# Fitting a minibinder to an Ig-like domain

A valine in one of the target's loops sits at the heart of this binding site, where the second and third helices of a 91-residue minibinder converge. The target is an Ig-like domain-containing protein from Percomorphaceae fishes. All structures and binding changes here are computed, not measured.

Target sequence: MAAPGDDVILPCQLEPREDVRDKTVEWSKPDLKPDPSDRLSRVGYVHLYRDKQEVPDMKIPAYAQRTALFTDALKEGNISLKIVNVTLADTGRYRCYVPKLDCYSIVELVVGDDALRK

Starting binder: QRERERGGTRRERERERERERREREREHARNRREFRRLMRQLREAGATREQLGYQARAFAHAIDTDEQPMIPTVLARAAELLAVVRAEAAQ

Predicted complex (target, then binder):
């Protein structure tokens, strides 16, 4: 549903609404296959929020400085993720997860050159 | 007015929660042992400080948040890194 270069919002809203500013919030790609060229053999974290701030060290480098939560919305349990300047490589399933609440959902992003052209 | 206690039912729920906690703790202990083994092997094979540091942080995060779905992935990535490091050392 998105074109390369777009900014997108992956929706995730907790039900019931709950303040998660003091909790860990994780976005990951659960289906990410190992990349043999990745010399660190990284796991699939897209965005990690912990201790009231982003933890950028854990992210896949491709998402470095390209993701954000909506800080004002966290107190209402809105943990939607903004991804800036998407590429075809961003296509896939994403999981939003709050470990303390043990709840998650899956959001699929399709970045569309293949859908539009091919 | 004070909280009315239903001893058997409350005790049953307490016992079940404690059993579940102990099972989770045992699983974490097994995972920590496996991870330590992988880290020793990585160091012995010559993994860089950056490689070791990333794997340690990923595992610590998964354990600290009780993130069960990611623990197998973290262990798998460490094992994959070990294979890569060994292959390079064998050249």
């Amino acid at each position: 549903m998105a074109a390369p270069g777009d900014d997108v919002i992956l929706p995730c809203q907790l039900e019931p609404r709950e303040d998660v500013r003091d909790k860990t919030v994780e976005w990951s790609k659960p289906d990410l296959k190992p990349d043999p060229s990745d010399r660190l053999s990284r796991v699939g974290y897209v965005h990690l929020y912990r201790d009231k701030q982003e933890v950028p060290d854990m992210k896949i480098p491709a998402y470095a400085q390209r993701t954000a939560l909506f800080t004002d919305a966290l107190k209402e349990g809105n943990i939607s993720l903004k991804i800036v300047n998407v590429t075809l490589a961003d296509t896939g399933r994403y999981r939003c997860y709050v470990p303390k609440l043990d709840c998650y959902s899956i959001v699929e992003l399709v970045v569309g050159d293949d859908a539009l052209r091919k | 007015q004070r909280e009315r206690e239903r001893g058997g039912t409350r005790r049953e729920r307490e016992r079940e929660r404690e059993r579940e906690r102990r099972e989770r703790e045992r699983e974490h202990a097994r995972n920590r042992r496996e991870f330590r083994r992988l880290m020793r092997q990585l160091r012995e094979a010559g993994a860089t400080r950056e490689q070791l540091g990333y794997q340690a942080r990923a595992f610590a995060h998964a354990i600290d948040t009780d993130e069960q779905p990611m623990i197998p992935t973290v262990l798998a990535r460490a094992a994959e890194l070990l294979a890569v490091v060994r292959a390079e050392a064998a050249q």

Each mutant is compared with the parent sequence, the best design so far. Swaps always refer to the binder.

## 1. p.Gln55Met and p.Asp66Glu

Binder Gln55, in helix 2, hydrogen-bonds to the backbone of target Leu40 and Ser41; loop residue Asp66 has no steady partner. Do the swaps leave predicted affinity intact? No, it drops, and the mutant cannot be placed reliably. Methionine cannot replace those hydrogen bonds, though either swap could be responsible.

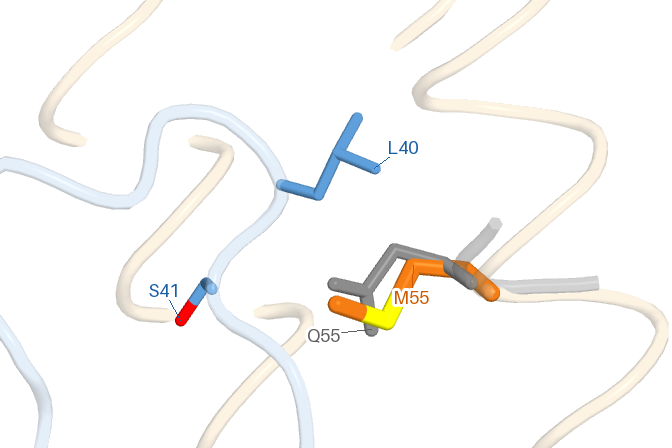
The p.Gln55Met swap beside target Leu40 and Ser41, with the old side chain gray, the new orange and target residues blue. Throughout, dashed lines are the polar contacts of just the one model drawn; the text follows the consensus of the predictions, so the two can differ.

## 2. p.Arg57Pro

Binder Arg57, in helix 2, grazes target Asp57 and Met58. Is proline an improvement or a regression in modelled binding? A large regression, with no trustworthy pose. Proline probably disrupts the helix that presents the neighboring interface residues.

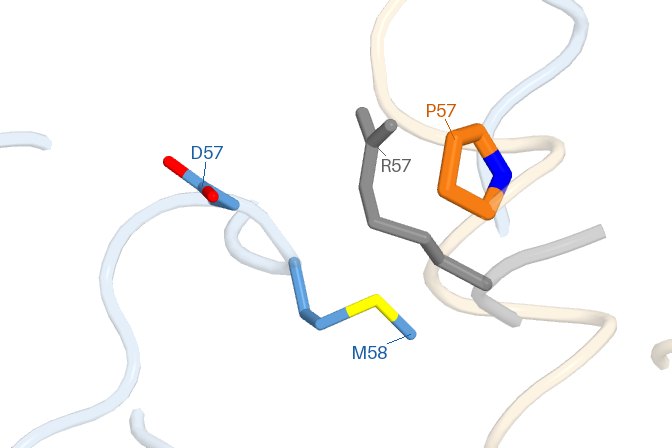
The p.Arg57Pro swap, overlaid on the parent pose, near target Asp57 and Met58.

## 3. p.Arg57Gln, p.Val74Thr and p.Leu81Trp

Binder Arg57 lies at the interface's edge, while in helix 3 Val74 rests on target Val43 and Leu81 on target Ser41. Is predicted binding diminished? Yes, greatly, and the docking becomes uncertain. Tryptophan may crowd the target loop, but the swaps cannot be judged separately.

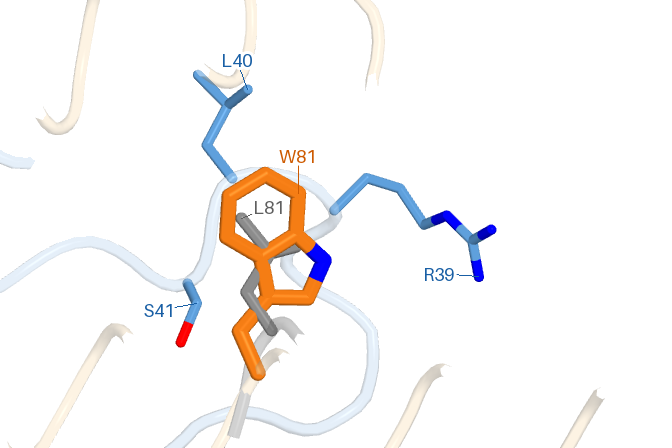
The p.Leu81Trp swap, overlaid on the parent pose, near target Arg39, Leu40 and Ser41.

## 4. p.Glu80Arg, p.Leu81Tyr and p.Glu88Lys

Along helix 3, binder Glu80 meets target Pro34, Leu81 meets target Ser41, and Glu88 forms a salt bridge with target Arg39. What should these swaps do to engagement? Probably weaken it sharply; no dependable complex emerges. Charge repulsion from target Arg39 and extra bulk at binder position 81 are both plausible causes.

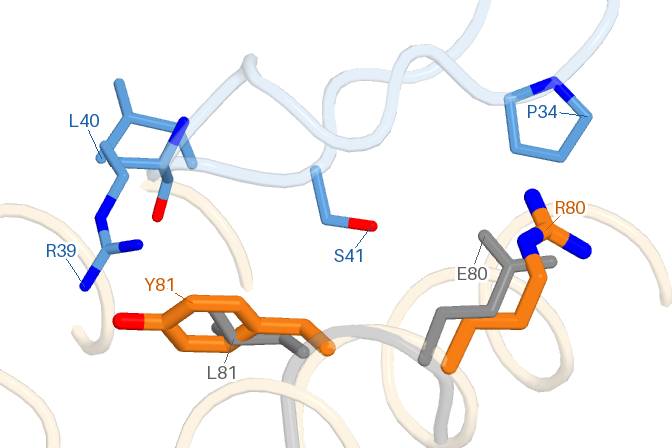
The p.Leu81Tyr and p.Glu80Arg swaps, overlaid on the parent pose, near target Pro34, Arg39, Leu40 and Ser41.

## 5. p.Glu67Ser and p.Glu80His

Binder Glu67, in the loop between helices 2 and 3, brushes target Tyr97; Glu80 lies against target Pro34. Does predicted affinity stay intact? It actually rises greatly, and this mutant becomes the parent sequence.

Binder Ser67 hydrogen-bonds to target Glu26 and nestles against Pro99. Binder His80 keeps the proline contact and adds a hydrogen bond to target Ser41. Removing a negative charge near target Glu26 may also help, though the swaps' shares are unknown.

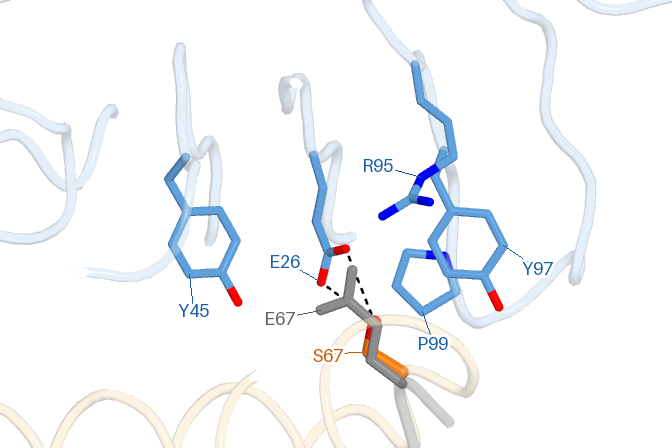
The p.Glu67Ser swap among target Glu26, Tyr45, Arg95, Tyr97 and Pro99.

## 6. p.Tyr54Leu

Binder Tyr54, in helix 2, lies against target Leu40, Arg42 and Met58 and hydrogen-bonds to the Val43 backbone. Is leucine an improvement or a regression in computed binding? A large regression. It still touches target Leu40 and Arg42 but loses Met58 and the hydrogen bond, suggesting that tyrosine's reach and hydroxyl matter.

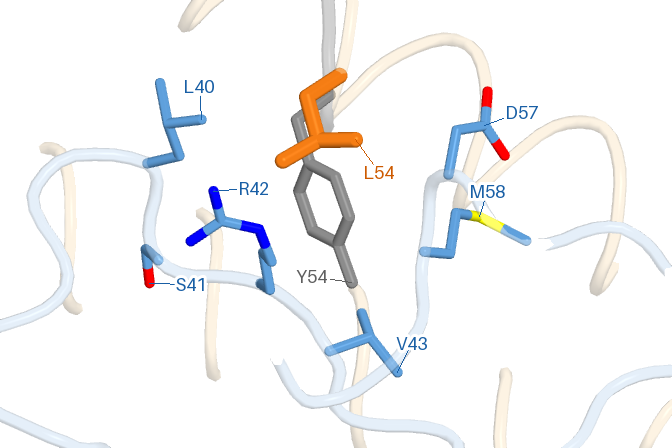
The p.Tyr54Leu swap beside target Leu40 to Val43, Asp57 and Met58.

## 7. p.Ser67Ile

Binder Ser67 hydrogen-bonds to target Glu26 and touches Pro99. Is modelled binding diminished with isoleucine? Yes, severely, leaving no credible pose. A larger, branched side chain without a hydroxyl probably fits poorly beside the glutamate.

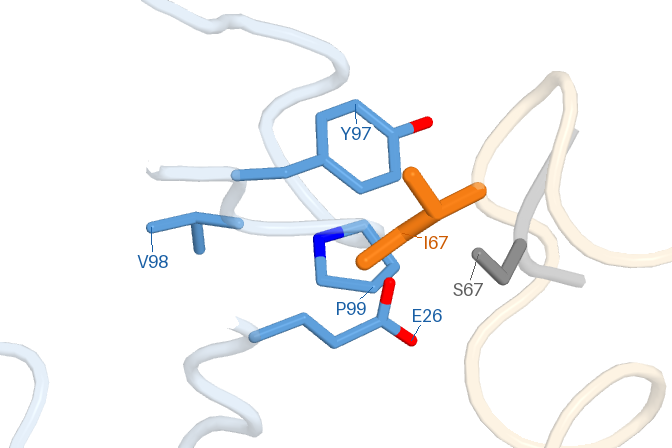
The p.Ser67Ile swap, overlaid on the parent pose, near target Glu26 and Tyr97 to Pro99.

## 8. p.Arg77Ile

Binder Arg77, in helix 3, hydrogen-bonds to the backbone of target Leu32 and Arg42, touches Pro34 and Val43, and bonds to Ser41 through its own backbone. What should isoleucine do to engagement? Probably very little, and the parent sequence stays. The hydrogen bonds vanish, but isoleucine sits against target Ser41 and Val43, so nonpolar contact may compensate.

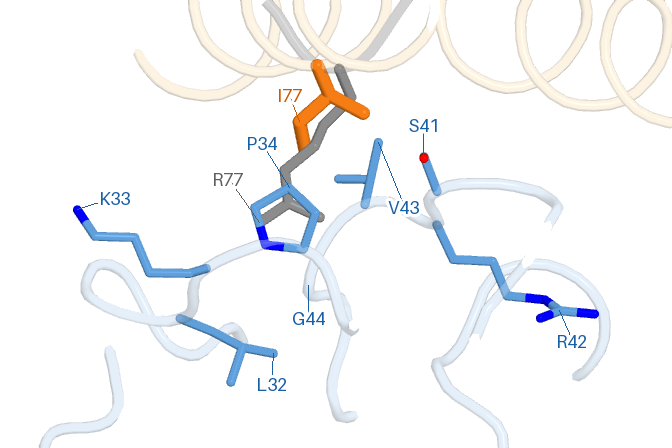
The p.Arg77Ile swap beside target Leu32 to Pro34 and Ser41 to Gly44.

## 9. p.Ser67Gly and p.Arg77Met

Binder Ser67 engages target Glu26 and Pro99, while Arg77 spans the target loop from Leu32 to Val43. Do these swaps leave predicted affinity intact? No, it falls. Binder Gly67 makes no lasting contact, whereas Met77 still lies against target Pro34, Ser41 and Val43. Since isoleucine is tolerated at position 77, losing the serine is the likelier cause.

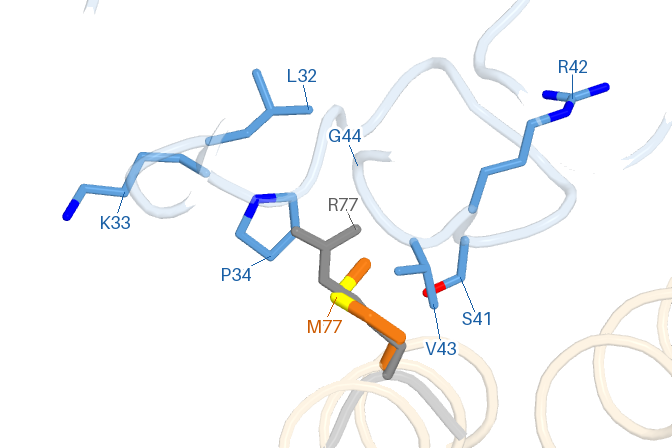
The p.Arg77Met swap beside target Leu32 to Pro34 and Ser41 to Gly44.

## 10. p.Thr73Glu

Binder Thr73, in helix 3, rests on target Val43. Is glutamate an improvement or a regression in predicted binding? An improvement, and it joins the parent sequence. Binder Glu73 only skims target Val43 and Arg95, so contacts do not explain the gain. Attraction to the arginine or better helix stability might contribute.

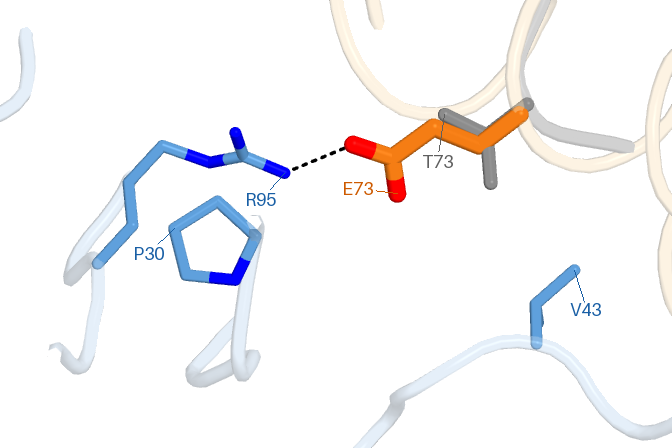
The p.Thr73Glu swap near target Pro30, Val43 and Arg95.

## 11. p.Tyr54Phe

Binder Tyr54 sets its ring against target Leu40, Arg42 and Met58, and its hydroxyl against the Val43 backbone. Is computed binding diminished with phenylalanine? Yes. The ring contacts survive but the hydrogen bond does not. With leucine's steeper loss, this suggests that ring and hydroxyl both contribute.

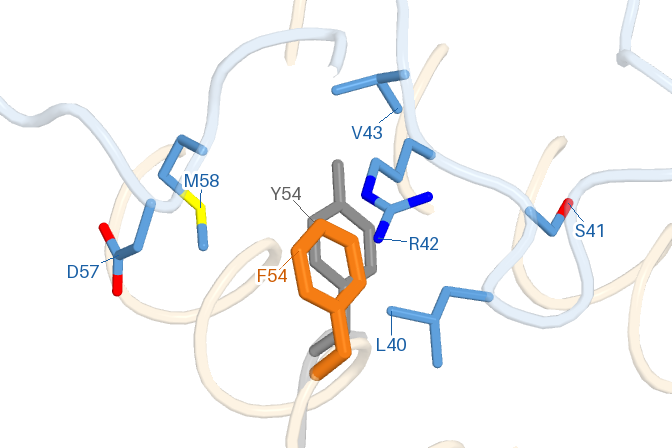
The p.Tyr54Phe swap beside target Leu40 to Val43, Asp57 and Met58.

## 12. p.Ala78Ser

Binder Ala78, in helix 3, has no stable target contact. What should serine do to engagement? Probably nothing appreciable, so the parent sequence stands. Serine also stays clear of the target, which likely explains the tolerance.

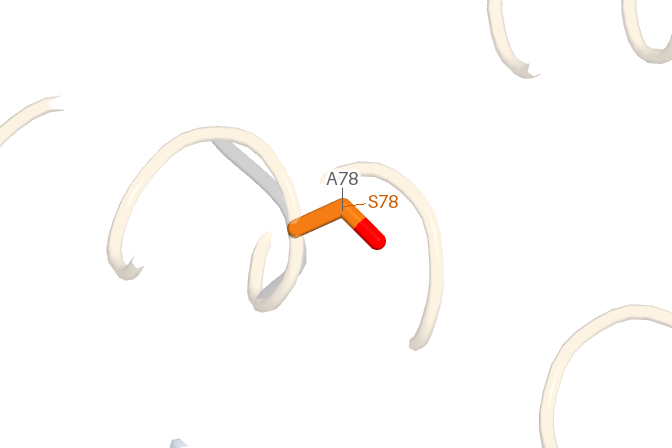
The p.Ala78Ser swap, with no target residue close enough to draw.

## 13. p.Thr65Ala

Binder Thr65, at the end of helix 2, touches target Thr24, Arg50 and Pro99. Does alanine leave predicted affinity intact? Affinity actually increases, and the swap is kept. Binder Ala65 retains target Thr24 and Pro99 but releases Arg50. The smaller, helix-favoring residue may settle more easily here.

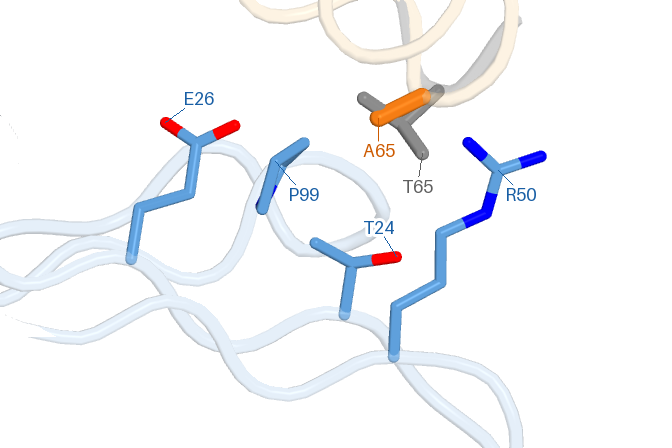
The p.Thr65Ala swap among target Thr24, Glu26, Arg50 and Pro99.

## 14. p.Gln51Asp

Binder Gln51, in helix 2, hydrogen-bonds to the backbone of target Arg39 and leans on Leu40. Is aspartate an improvement or a regression in modelled binding? A regression. A salt bridge to target Arg39 replaces the backbone bond, while binder Glu50 and Arg77 lose contacts with the same loop. The charge pair apparently cannot repay those losses.

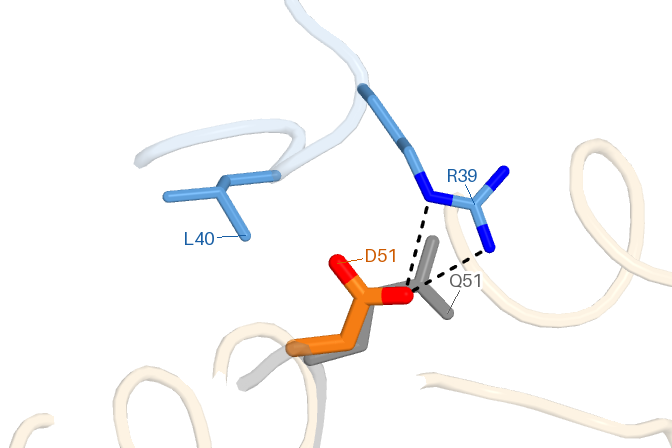
The p.Gln51Asp swap beside target Arg39 and Leu40.

## 15. p.Ala65Thr, p.Ala76Glu and p.His80Glu

Binder Ala65 touches target Thr24 and Pro99, Ala76 in helix 3 has no steady partner, and His80 engages target Pro34 and Ser41. Is predicted binding diminished? Yes. Binder Thr65 regains target Arg50, Glu76 finds no partner, and Glu80 loses the hydrogen bond to target Ser41. Restoring threonine undoes an earlier gain, so the drop cannot be pinned on position 80.

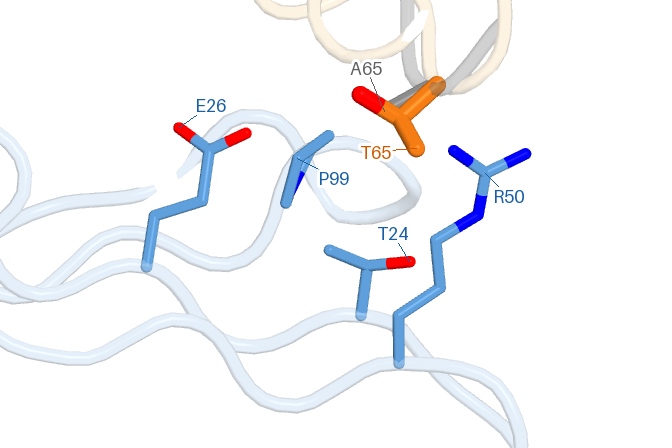
The p.Ala65Thr swap among target Thr24, Glu26, Arg50 and Pro99.

## 16. p.Asn31Gln

Binder Asn31, in helix 1, makes no lasting contact with the target. What should glutamine do to engagement? Probably leave it about level, and the parent sequence is retained. Glutamine likewise lies away from the interface.

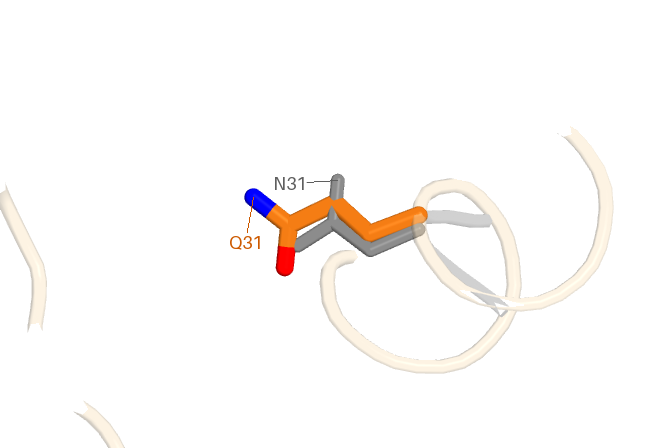
The p.Asn31Gln swap, with no target residue close enough to draw.

## 17. p.Asn31Gln, p.His61Gln and p.Val74Ala

Binder Asn31 is remote from the target. His61, in helix 2, touches target Leu48, Val55 and Met58 and hydrogen-bonds to Arg50, while binder Val74 rests on target Val43. Does predicted affinity stay intact? It actually increases, and all three swaps are kept.

Binder Gln61 preserves the hydrogen bond and lies against target Tyr45, Leu48 and Arg50; binder Ala74 scarcely reaches target Val43. Binder Gln55, Gln68 and Glu73 gain hydrogen bonds to target Ser41, Tyr97 and Gly44 respectively, while salt bridges to target Asp57 and Arg50 disappear. Since p.Asn31Gln alone is neutral, the gain probably comes from one or both of the other swaps.

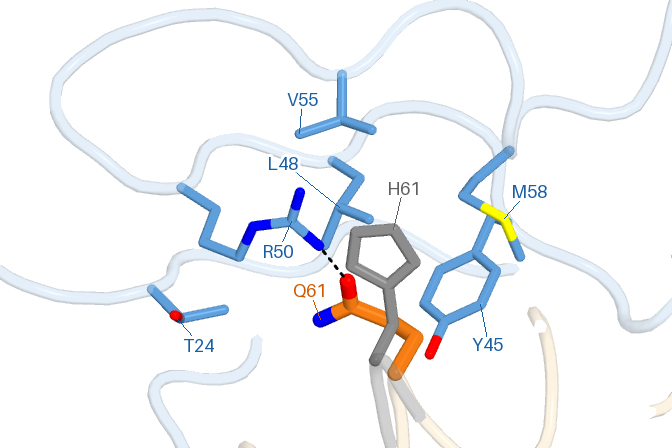
The p.His61Gln swap among target Thr24, Tyr45, Leu48, Arg50, Val55 and Met58.

## What the predictions favor

The last mutant is the best overall, with a confidently modelled interface and far better predicted binding than the starting binder. It carries p.Asn31Gln, p.His61Gln, p.Thr65Ala, p.Glu67Ser, p.Thr73Glu, p.Val74Ala and p.Glu80His.

Final binder: QRERERGGTRRERERERERERREREREHARQRREFRRLMRQLREAGATREQLGYQARAFAQAIDADSQPMIPEALARAAHLLAVVRAEAAQ

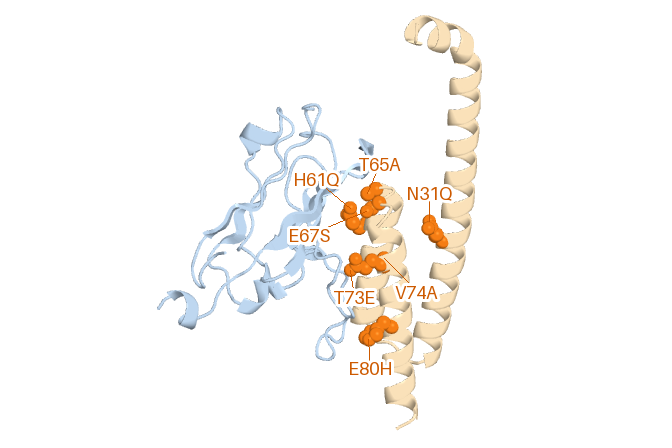
The final complex, with the target pale blue, the binder pale orange and side chains that differ from the start as orange spheres.

Along the target loop from Arg39 to Gly44, the predictions favor side chains that combine close packing with hydrogen bonds to the backbone: binder Tyr54, Gln51 and, less certainly, Gln55. Beside target Glu26 and Pro99, they favor a small hydrogen-bond donor at binder position 67 and alanine at 65. Glutamate suits position 73, while 77 accepts arginine or isoleucine. Binder Gln61, Ala74 and His80 appear in improved designs, but only alongside other swaps.

The predictions argue against proline within helix 2, losing the ring or hydroxyl at 54, isoleucine at 67 and aspartate at 51. Large aromatics at 81 and a positive charge at 88, facing target Arg39, also look risky, although neither is tested alone.